Engineer: The target is enamine/imine deaminase from Cupriavidus taiwanensis: MRGDIAVQTRNVLDAITVSLVEHGVARDSVIRATVWLSVIKLMTAFNEGYRTYFADHLPVRSTVEAKLSQDVDVEIEVTAWAPGVSNS

The starting design is a 93-residue minibinder: GRVVDFDEYLKKAKSFNLLPALADAIVALLRQGVPDEEIARKFKEAVKKNLPYFKDLSSRSKRAFRELLRAFSKILGKDGEFVDDFMKWLYSQ

Predicted starting complex, target first:
């Protein structure tokens, strides 16, 4: 399971990376993240990938334990701010 | 100022972060106005220098990697063959 969470975390963050590029922004523009974990004991292994991904620019985060789809242990949503443009 | 170097971004990334570091470098190069052809060449060179990771990434996160390549091809003005050609090239390495 922990090996699966590291892989799943990478996969979700890679999908987020694609979405950021499609909007012309980089990881350092992420201001907020919401994380769902299937079981809270996965937190330590999840955090290793998450903190590595955001490095020195950690967004504000909320993490919630929740039952997810079959074989899914993590979901992540982010909010990013494009330079020079407000959300509205 | 200095032109952003893919190798500098990728050297700072652990293997977990190679795809995101590549994306960051492309965004930075676009912001600096580097010509599209040069960005594409640098991208391919950076992947070649890190082949084991990118082969592993393409097998484990194939959809995300292909989607990233598609996003890059649109930004760089490449046609739809860019993604398939890049994957064929990567596999042949």
């Amino acid at each position: 399971m922990r090996g699966d969470i590291a892989v799943q975390t990478r996969n979700v963050l890679d999908a987020i990376t694609v979405s950021l590029v499609e909007h012309g922004v980089a990881r350092d523009s992420v201001i907020r993240a919401t994380v769902w974990l299937s079981v809270i004991k996965l937190m330590t292994a999840f955090n290793e990938g998450y903190r590595t991904y955001f490095a020195d620019h950690l967004p504000v985060r909320s993490t919630v334990e929740a039952k997810l789809s079959q074989d899914v242990d993590v979901e992540i949503e982010v909010t990013a701010w494009a330079p020079g443009v407000s959300n509205s | 100022g200095r032109v952003v170097d893919f190798d500098e971004y990728l050297k700072k990334a652990k293997s977990f972060n190679l795809l995101p570091a590549l994306a960051d470098a492309i965004v930075a190069l676009l912001r600096q106005g580097v010509p599209d052809e040069e960005i594409a060449r640098k991208f391919k060179e950076a992947v070649k220098k890190n082949l084991p990771y990118f082969k592993d990434l393409s097998s484990r996160s194939k959809r995300a990697f292909r989607e990233l390549l598609r996003a890059f091809s649109k930004i760089l003005g490449k046609d739809g063959e860019f993604v398939d050609d890049f994957m064929k090239w990567l596999y042949s390495q």

Where do they meet?

Analyst: The binder's second and fourth helices and the loop carrying Phe16 face a mostly helical target patch. It includes greasy Val18, Val21 and Val25, charged Arg10, Asp14 and Arg27, and Thr52 and Tyr53. All structures and outcomes here are computed, so experiments could disagree.

Engineer: How does p.Ala23Leu + p.Leu57Ala + p.Arg60Glu compare in affinity with the parent sequence, our best so far?

Analyst: It is predicted to fall far short, with no reliable placement. Binder Ala23 grazes target Thr17 and Val21, where leucine may not fit. Binder Arg60 only brushes the target and Leu57 makes no lasting contact, so the cause is uncertain.

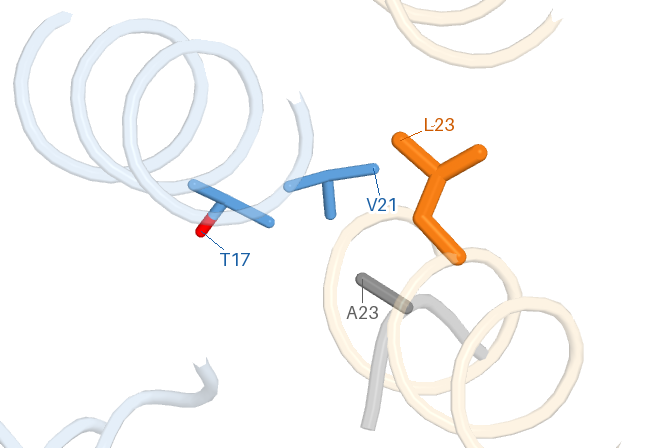
The p.Ala23Leu site near target Thr17 and Val21, overlaid on the parent's pose, with the old side chain gray, the new orange and target residues blue. Each close-up shows one of several predicted models, with close polar atoms joined by dashes; the text counts only contacts that most of the models share.

Engineer: Does p.Ala21Ser + p.Asp24Pro + p.Ala71Ile weaken binding?

Analyst: Yes, severely in the model, which finds no dependable pose. Both binder alanines touch the target lightly, but Asp24 forms a salt bridge with target Arg27. Proline removes that charge and may distort helix 2, making it the likeliest suspect.

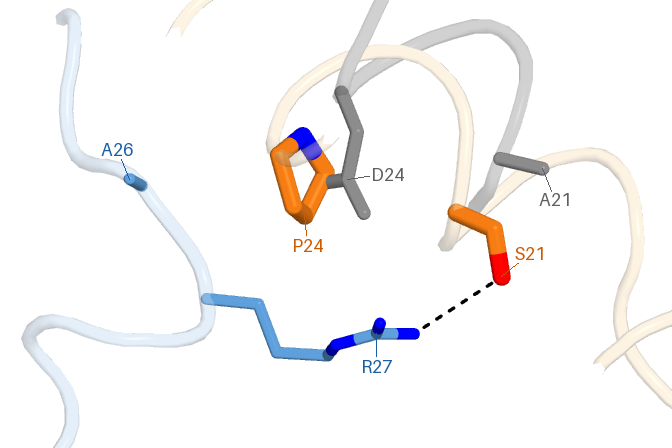
The p.Asp24Pro and p.Ala21Ser sites with target Ala26 and Arg27.

Engineer: Give a verdict on p.Phe16Tyr + p.Ala21Leu + p.Val27Met: tighter, looser or the same?

Analyst: Predicted looser. Binder Phe16 rests against target Arg10, Leu13, Gly49 and Thr52; tyrosine keeps only Thr52, and neighboring Asn17 loses its hydrogen bond to that residue's backbone. Binder Met27 extends across target Gly24 to Ala26, apparently without compensating.

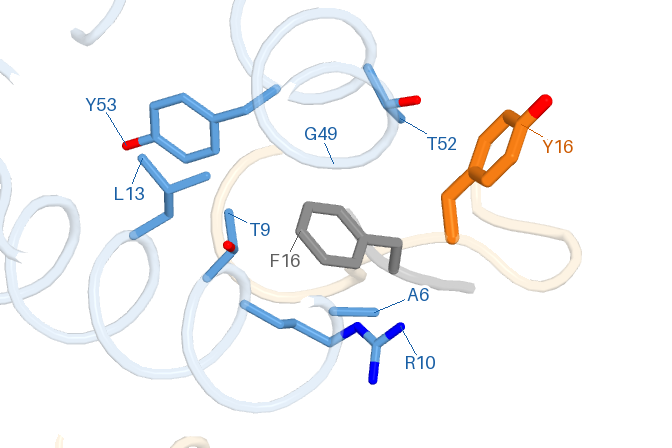
The p.Phe16Tyr site with target Arg10, Leu13, Gly49 and Thr52.

Engineer: How does p.Phe16Pro alone change affinity?

Analyst: It probably lowers it sharply, and the predicted pose becomes unreliable. The ring's contacts go, but proline also restricts the backbone, which may force this binder loop into an unsuitable shape.

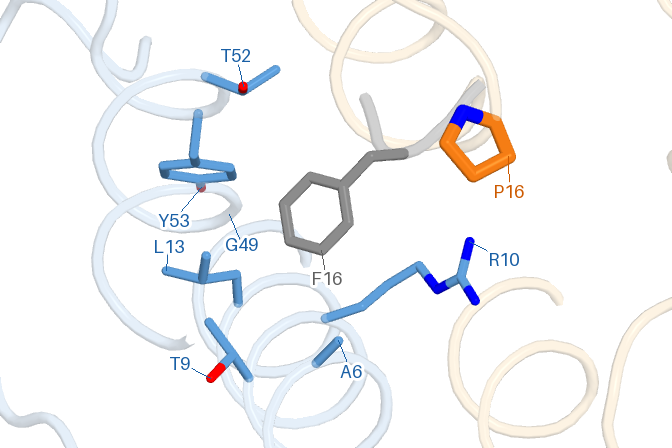
The p.Phe16Pro site with target Arg10, Leu13, Gly49 and Thr52.

Engineer: Would p.Tyr9Val bind less well than the parent sequence?

Analyst: No, it is expected to bind about as well. Neither side chain, in binder helix 1, holds onto the target. Binder Phe16 slips off target Leu13 and Gly49 while Asp24 gains target Ala26. The parent sequence stays.

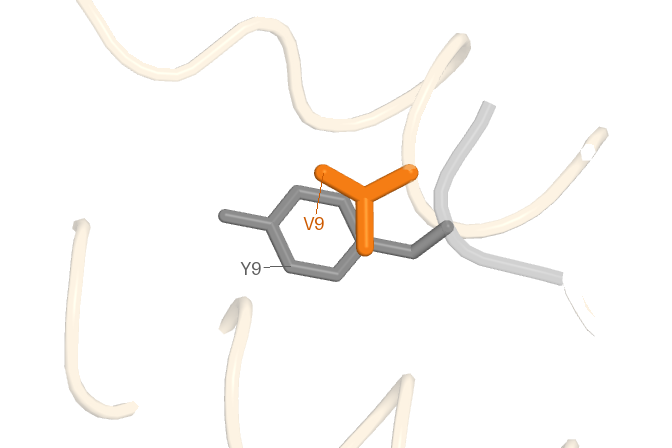
The p.Tyr9Val site, with no target residue close enough to draw.

Engineer: Does p.Lys14Glu + p.Phe16Tyr + p.Arg31Met give better affinity?

Analyst: No, predicted affinity is poorer and the placement uncertain. Binder Lys14 has no lasting target contact, and Arg31 skims the target's Gly24 to Ala26 loop. Tyrosine at 16 again accompanies a loss, though never on its own.

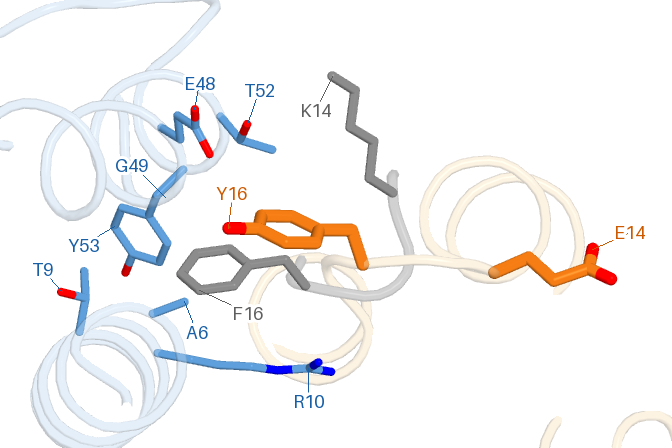
The p.Phe16Tyr and p.Lys14Glu sites with target Arg10, Glu48, Gly49 and Thr52.

Engineer: How does p.Leu19Asn + p.Pro20His + p.Arg31Met + p.Ala71Val compare?

Analyst: It is modelled as far weaker, without a trustworthy pose. In binder helix 2, Leu19 lies against target Asp14, and Pro20 against target Arg27 and Tyr53. Polar asparagine and bulky histidine may upset that fit, but the four changes cannot be separated.

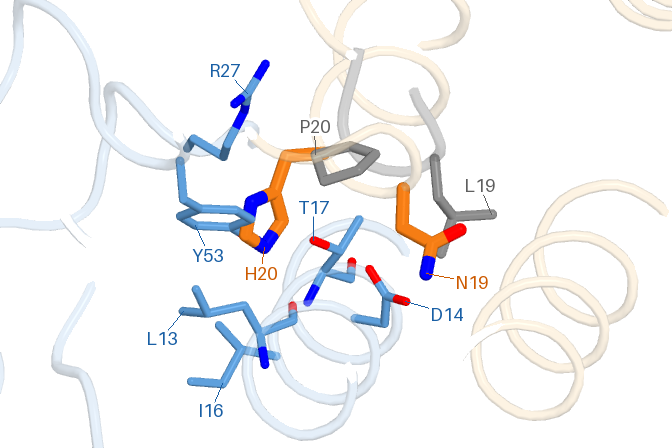
The p.Pro20His and p.Leu19Asn sites near target Asp14, Arg27 and Tyr53, overlaid on the parent's pose.

Engineer: Does p.Arg31Glu + p.Tyr53Phe + p.Leu68Val weaken binding?

Analyst: Yes, heavily, and the prediction settles on no convincing complex. Binder Leu68 in helix 4 covers target Val21, which shorter valine may not reach. Binder Arg31 and Tyr53 make only glancing contacts, but could contribute.

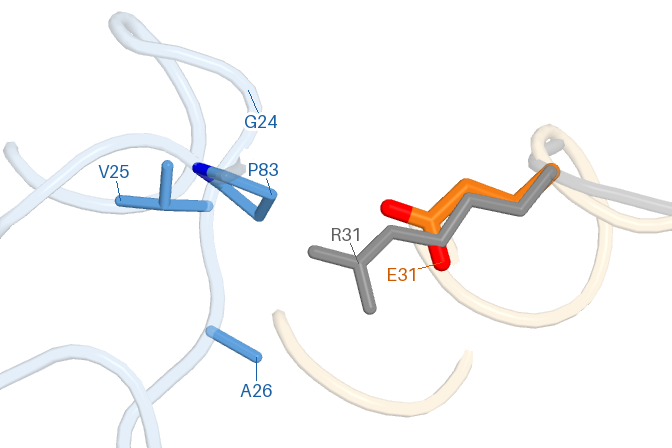
The p.Arg31Glu site near target Gly24, Val25, Ala26 and Pro83, overlaid on the parent's pose.

Engineer: Tighter, looser or the same for p.Arg60Leu + p.Leu68Gln + p.Ala71Val + p.Phe72His?

Analyst: Much looser by prediction, with no secure docking. Glutamine puts a polar group where the binder meets greasy target Val21. Binder Phe72 has no regular target contact, so histidine there might instead disturb the fold.

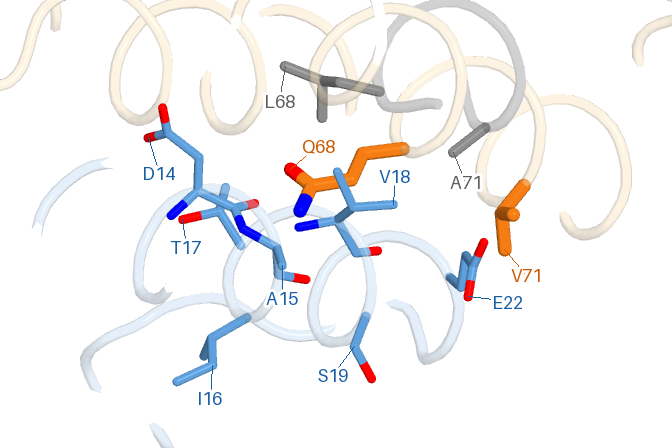
The p.Leu68Gln and p.Ala71Val sites near target Thr17, Val18 and Glu22, overlaid on the parent's pose.

Engineer: How does p.Phe16Ser + p.Pro20Ala + p.Phe72Ile change affinity?

Analyst: It probably raises it, and this mutant becomes the parent sequence. Binder Ser16 merely grazes target Thr52, so the aromatic ring is dispensable here. Binder Ala20 keeps target Arg27 and Tyr53, Ile72 brushes target Val21, and Asp24 and Ala71 settle against target Ala26 and Val21 respectively. The helices may seat better, though no single substitution can take credit.

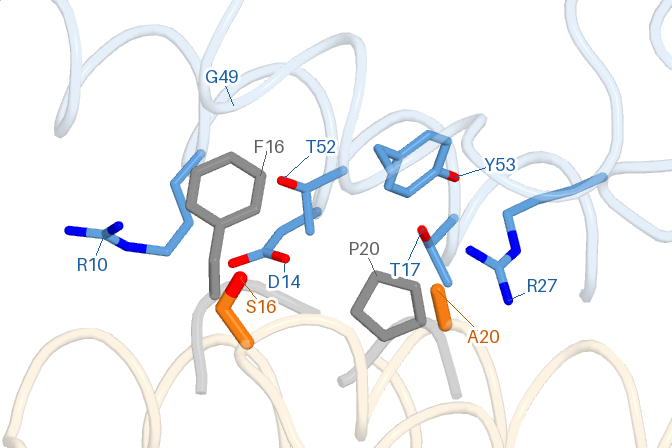
The p.Phe16Ser and p.Pro20Ala sites with target Arg10, Arg27, Thr52 and Tyr53.

Engineer: Would p.Lys14Gln + p.Ala21Asp + p.Ala28Lys + p.Leu30Lys bind less well than this new parent sequence?

Analyst: No, it is predicted to bind better, and all four carry forward. In binder helix 2, where alanines offered little, Asp21 forms a salt bridge with target Arg27 and Lys28 with target Asp28. Those matched charges plausibly explain the gain, since binder positions 14 and 30 stay clear of the target. Binder Asn17 also gains target Tyr53.

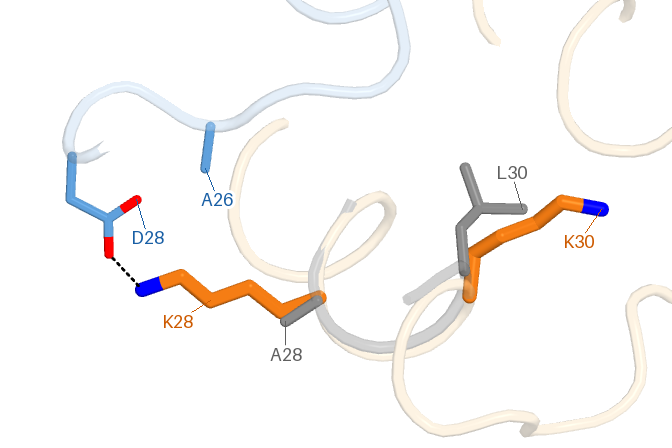
The p.Ala28Lys and p.Leu30Lys sites with target Ala26 and Asp28.

Engineer: Does p.Lys12Arg + p.Asn17Ala + p.Ile72Val give better affinity?

Analyst: No, computed affinity is about equal, so none is kept. Binder Lys12's salt bridge with target Asp56 disappears, as does Asn17's packing against target Thr52 and Tyr53, suggesting neither is essential. Binder Val72 brushes target Val21 just as isoleucine does.

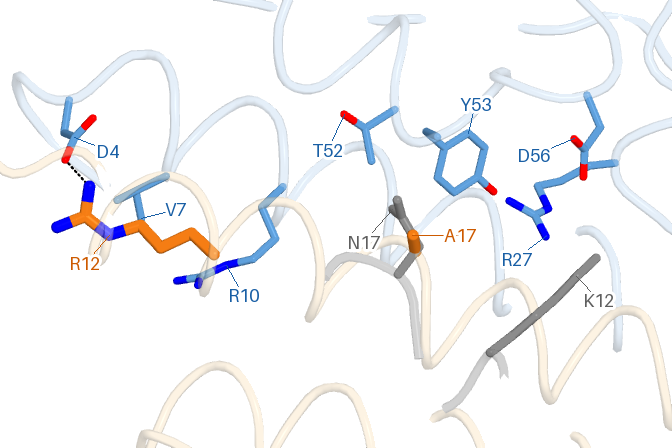
The p.Asn17Ala and p.Lys12Arg sites with target Thr52, Tyr53 and Asp56.

Engineer: How does p.Asn17Gln compare?

Analyst: It closely matches the parent sequence in the model and is not adopted. The longer amide lies against the same target residues, Thr52 and Tyr53, so extra reach seems to add nothing.

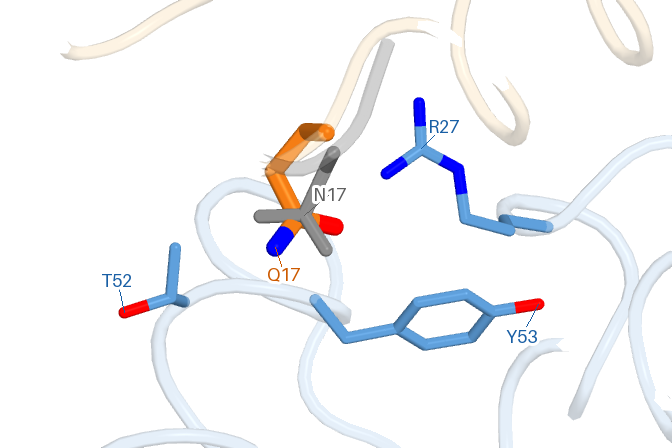
The p.Asn17Gln site with target Arg27, Thr52 and Tyr53.

Engineer: Does p.Asp24Ser + p.Ala64Gln + p.Leu68Phe + p.Ile72Leu weaken binding?

Analyst: Yes, the prediction is weaker. Binder Ser24 keeps a hydrogen bond to target Arg27's backbone but loses the salt bridge and packing. Binder Gln64 gains a hydrogen bond to target Asn11's backbone, and Phe68 spans target Val18 and Val21. The lost charge pair may outweigh those additions.

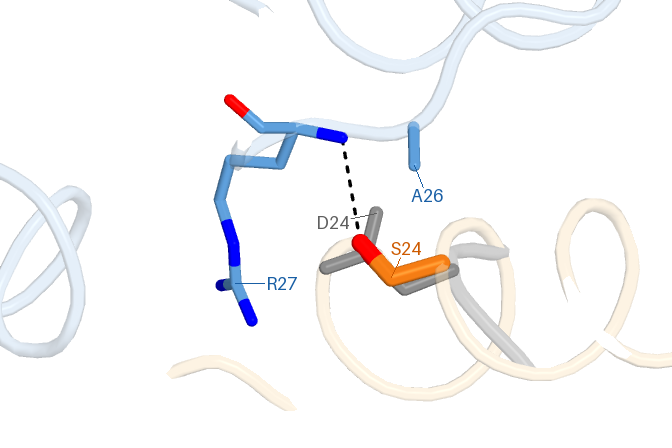
The p.Asp24Ser site with target Ala26 and Arg27.

Engineer: What is the verdict on p.Ser61Arg?

Analyst: Predicted far tighter, and it is kept. Serine in binder helix 4 makes no lasting contact, whereas arginine reaches target Asp14 for a salt bridge and lies along target Arg10. Binder Asn17 also gains a hydrogen bond to that Arg10. These gains appear to outweigh having two positive charges close together.

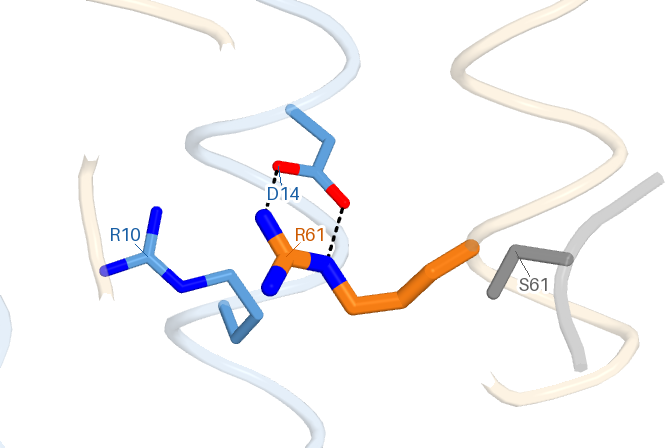
The p.Ser61Arg site with target Arg10 and Asp14.

Engineer: How does p.Asn17Asp + p.Lys28Ile + p.Arg31Ile + p.Ala71Tyr change affinity?

Analyst: It probably lowers it greatly, leaving no credible modelled pose. Isoleucine at binder position 28 cannot pair with target Asp28, and tyrosine may crowd target Val21 and Glu22, where Ala71 fits. Binder Asn17's hydrogen bond to target Arg10 may also change. The blame cannot be apportioned.

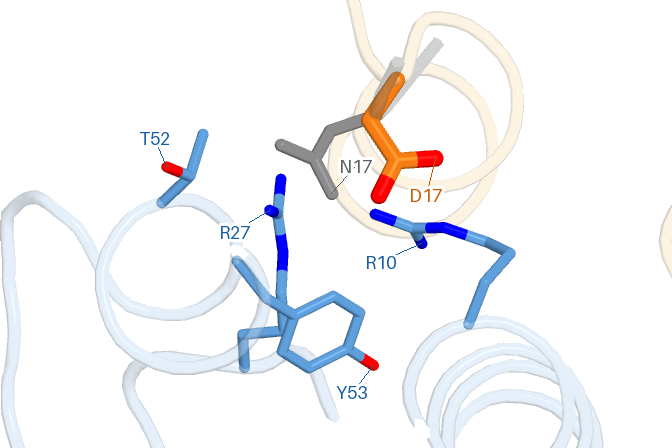
The p.Asn17Asp site near target Arg10, Arg27, Thr52 and Tyr53, overlaid on the parent's pose.

Engineer: Which design comes out best?

Analyst: The one carrying p.Lys14Gln + p.Phe16Ser + p.Pro20Ala + p.Ala21Asp + p.Ala28Lys + p.Leu30Lys + p.Ser61Arg + p.Phe72Ile. It is predicted to bind far better than the start, with a confidently modelled interface.

Its sequence is: GRVVDFDEYLKKAQSSNLLADLADAIVKLKRQGVPDEEIARKFKEAVKKNLPYFKDLSSRRKRAFRELLRAISKILGKDGEFVDDFMKWLYSQ

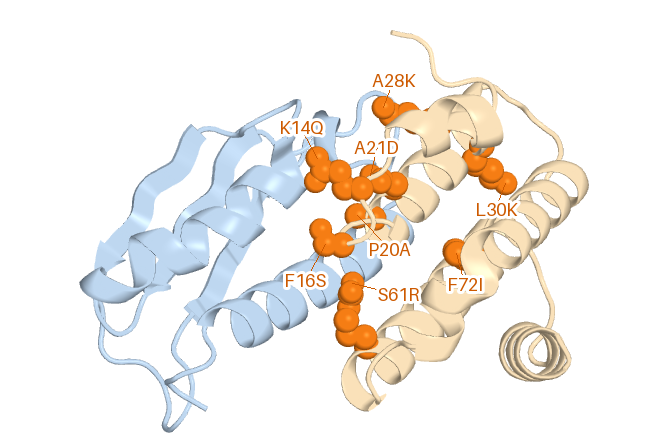
The final complex, with the target pale blue, the binder pale orange and side chains that differ from the start as orange spheres.

Engineer: What does this target want from a binder?

Analyst: The predictions favor matched charges around a compact hydrophobic contact. Binder Arg61, reaching target Asp14, is the only gain traced to one substitution. Aspartates at binder positions 21 and 24 pair with target Arg27, and Lys28 with target Asp28. Binder Val27, Leu68 and Ala71 enclose target Val21, while small Ala20 fits against target Arg27 and Tyr53. In the binder loop, Ser16's backbone and Asn17 hydrogen-bond to target Arg10, though position 17 tolerates alanine or glutamine before Arg61 is added.

The predictions argue most directly against proline at binder position 16. Tyrosine there, replacing Asp24, Leu68 or Arg31, and enlarging Ala71 also accompany losses, but only alongside other substitutions, so those warnings are less certain.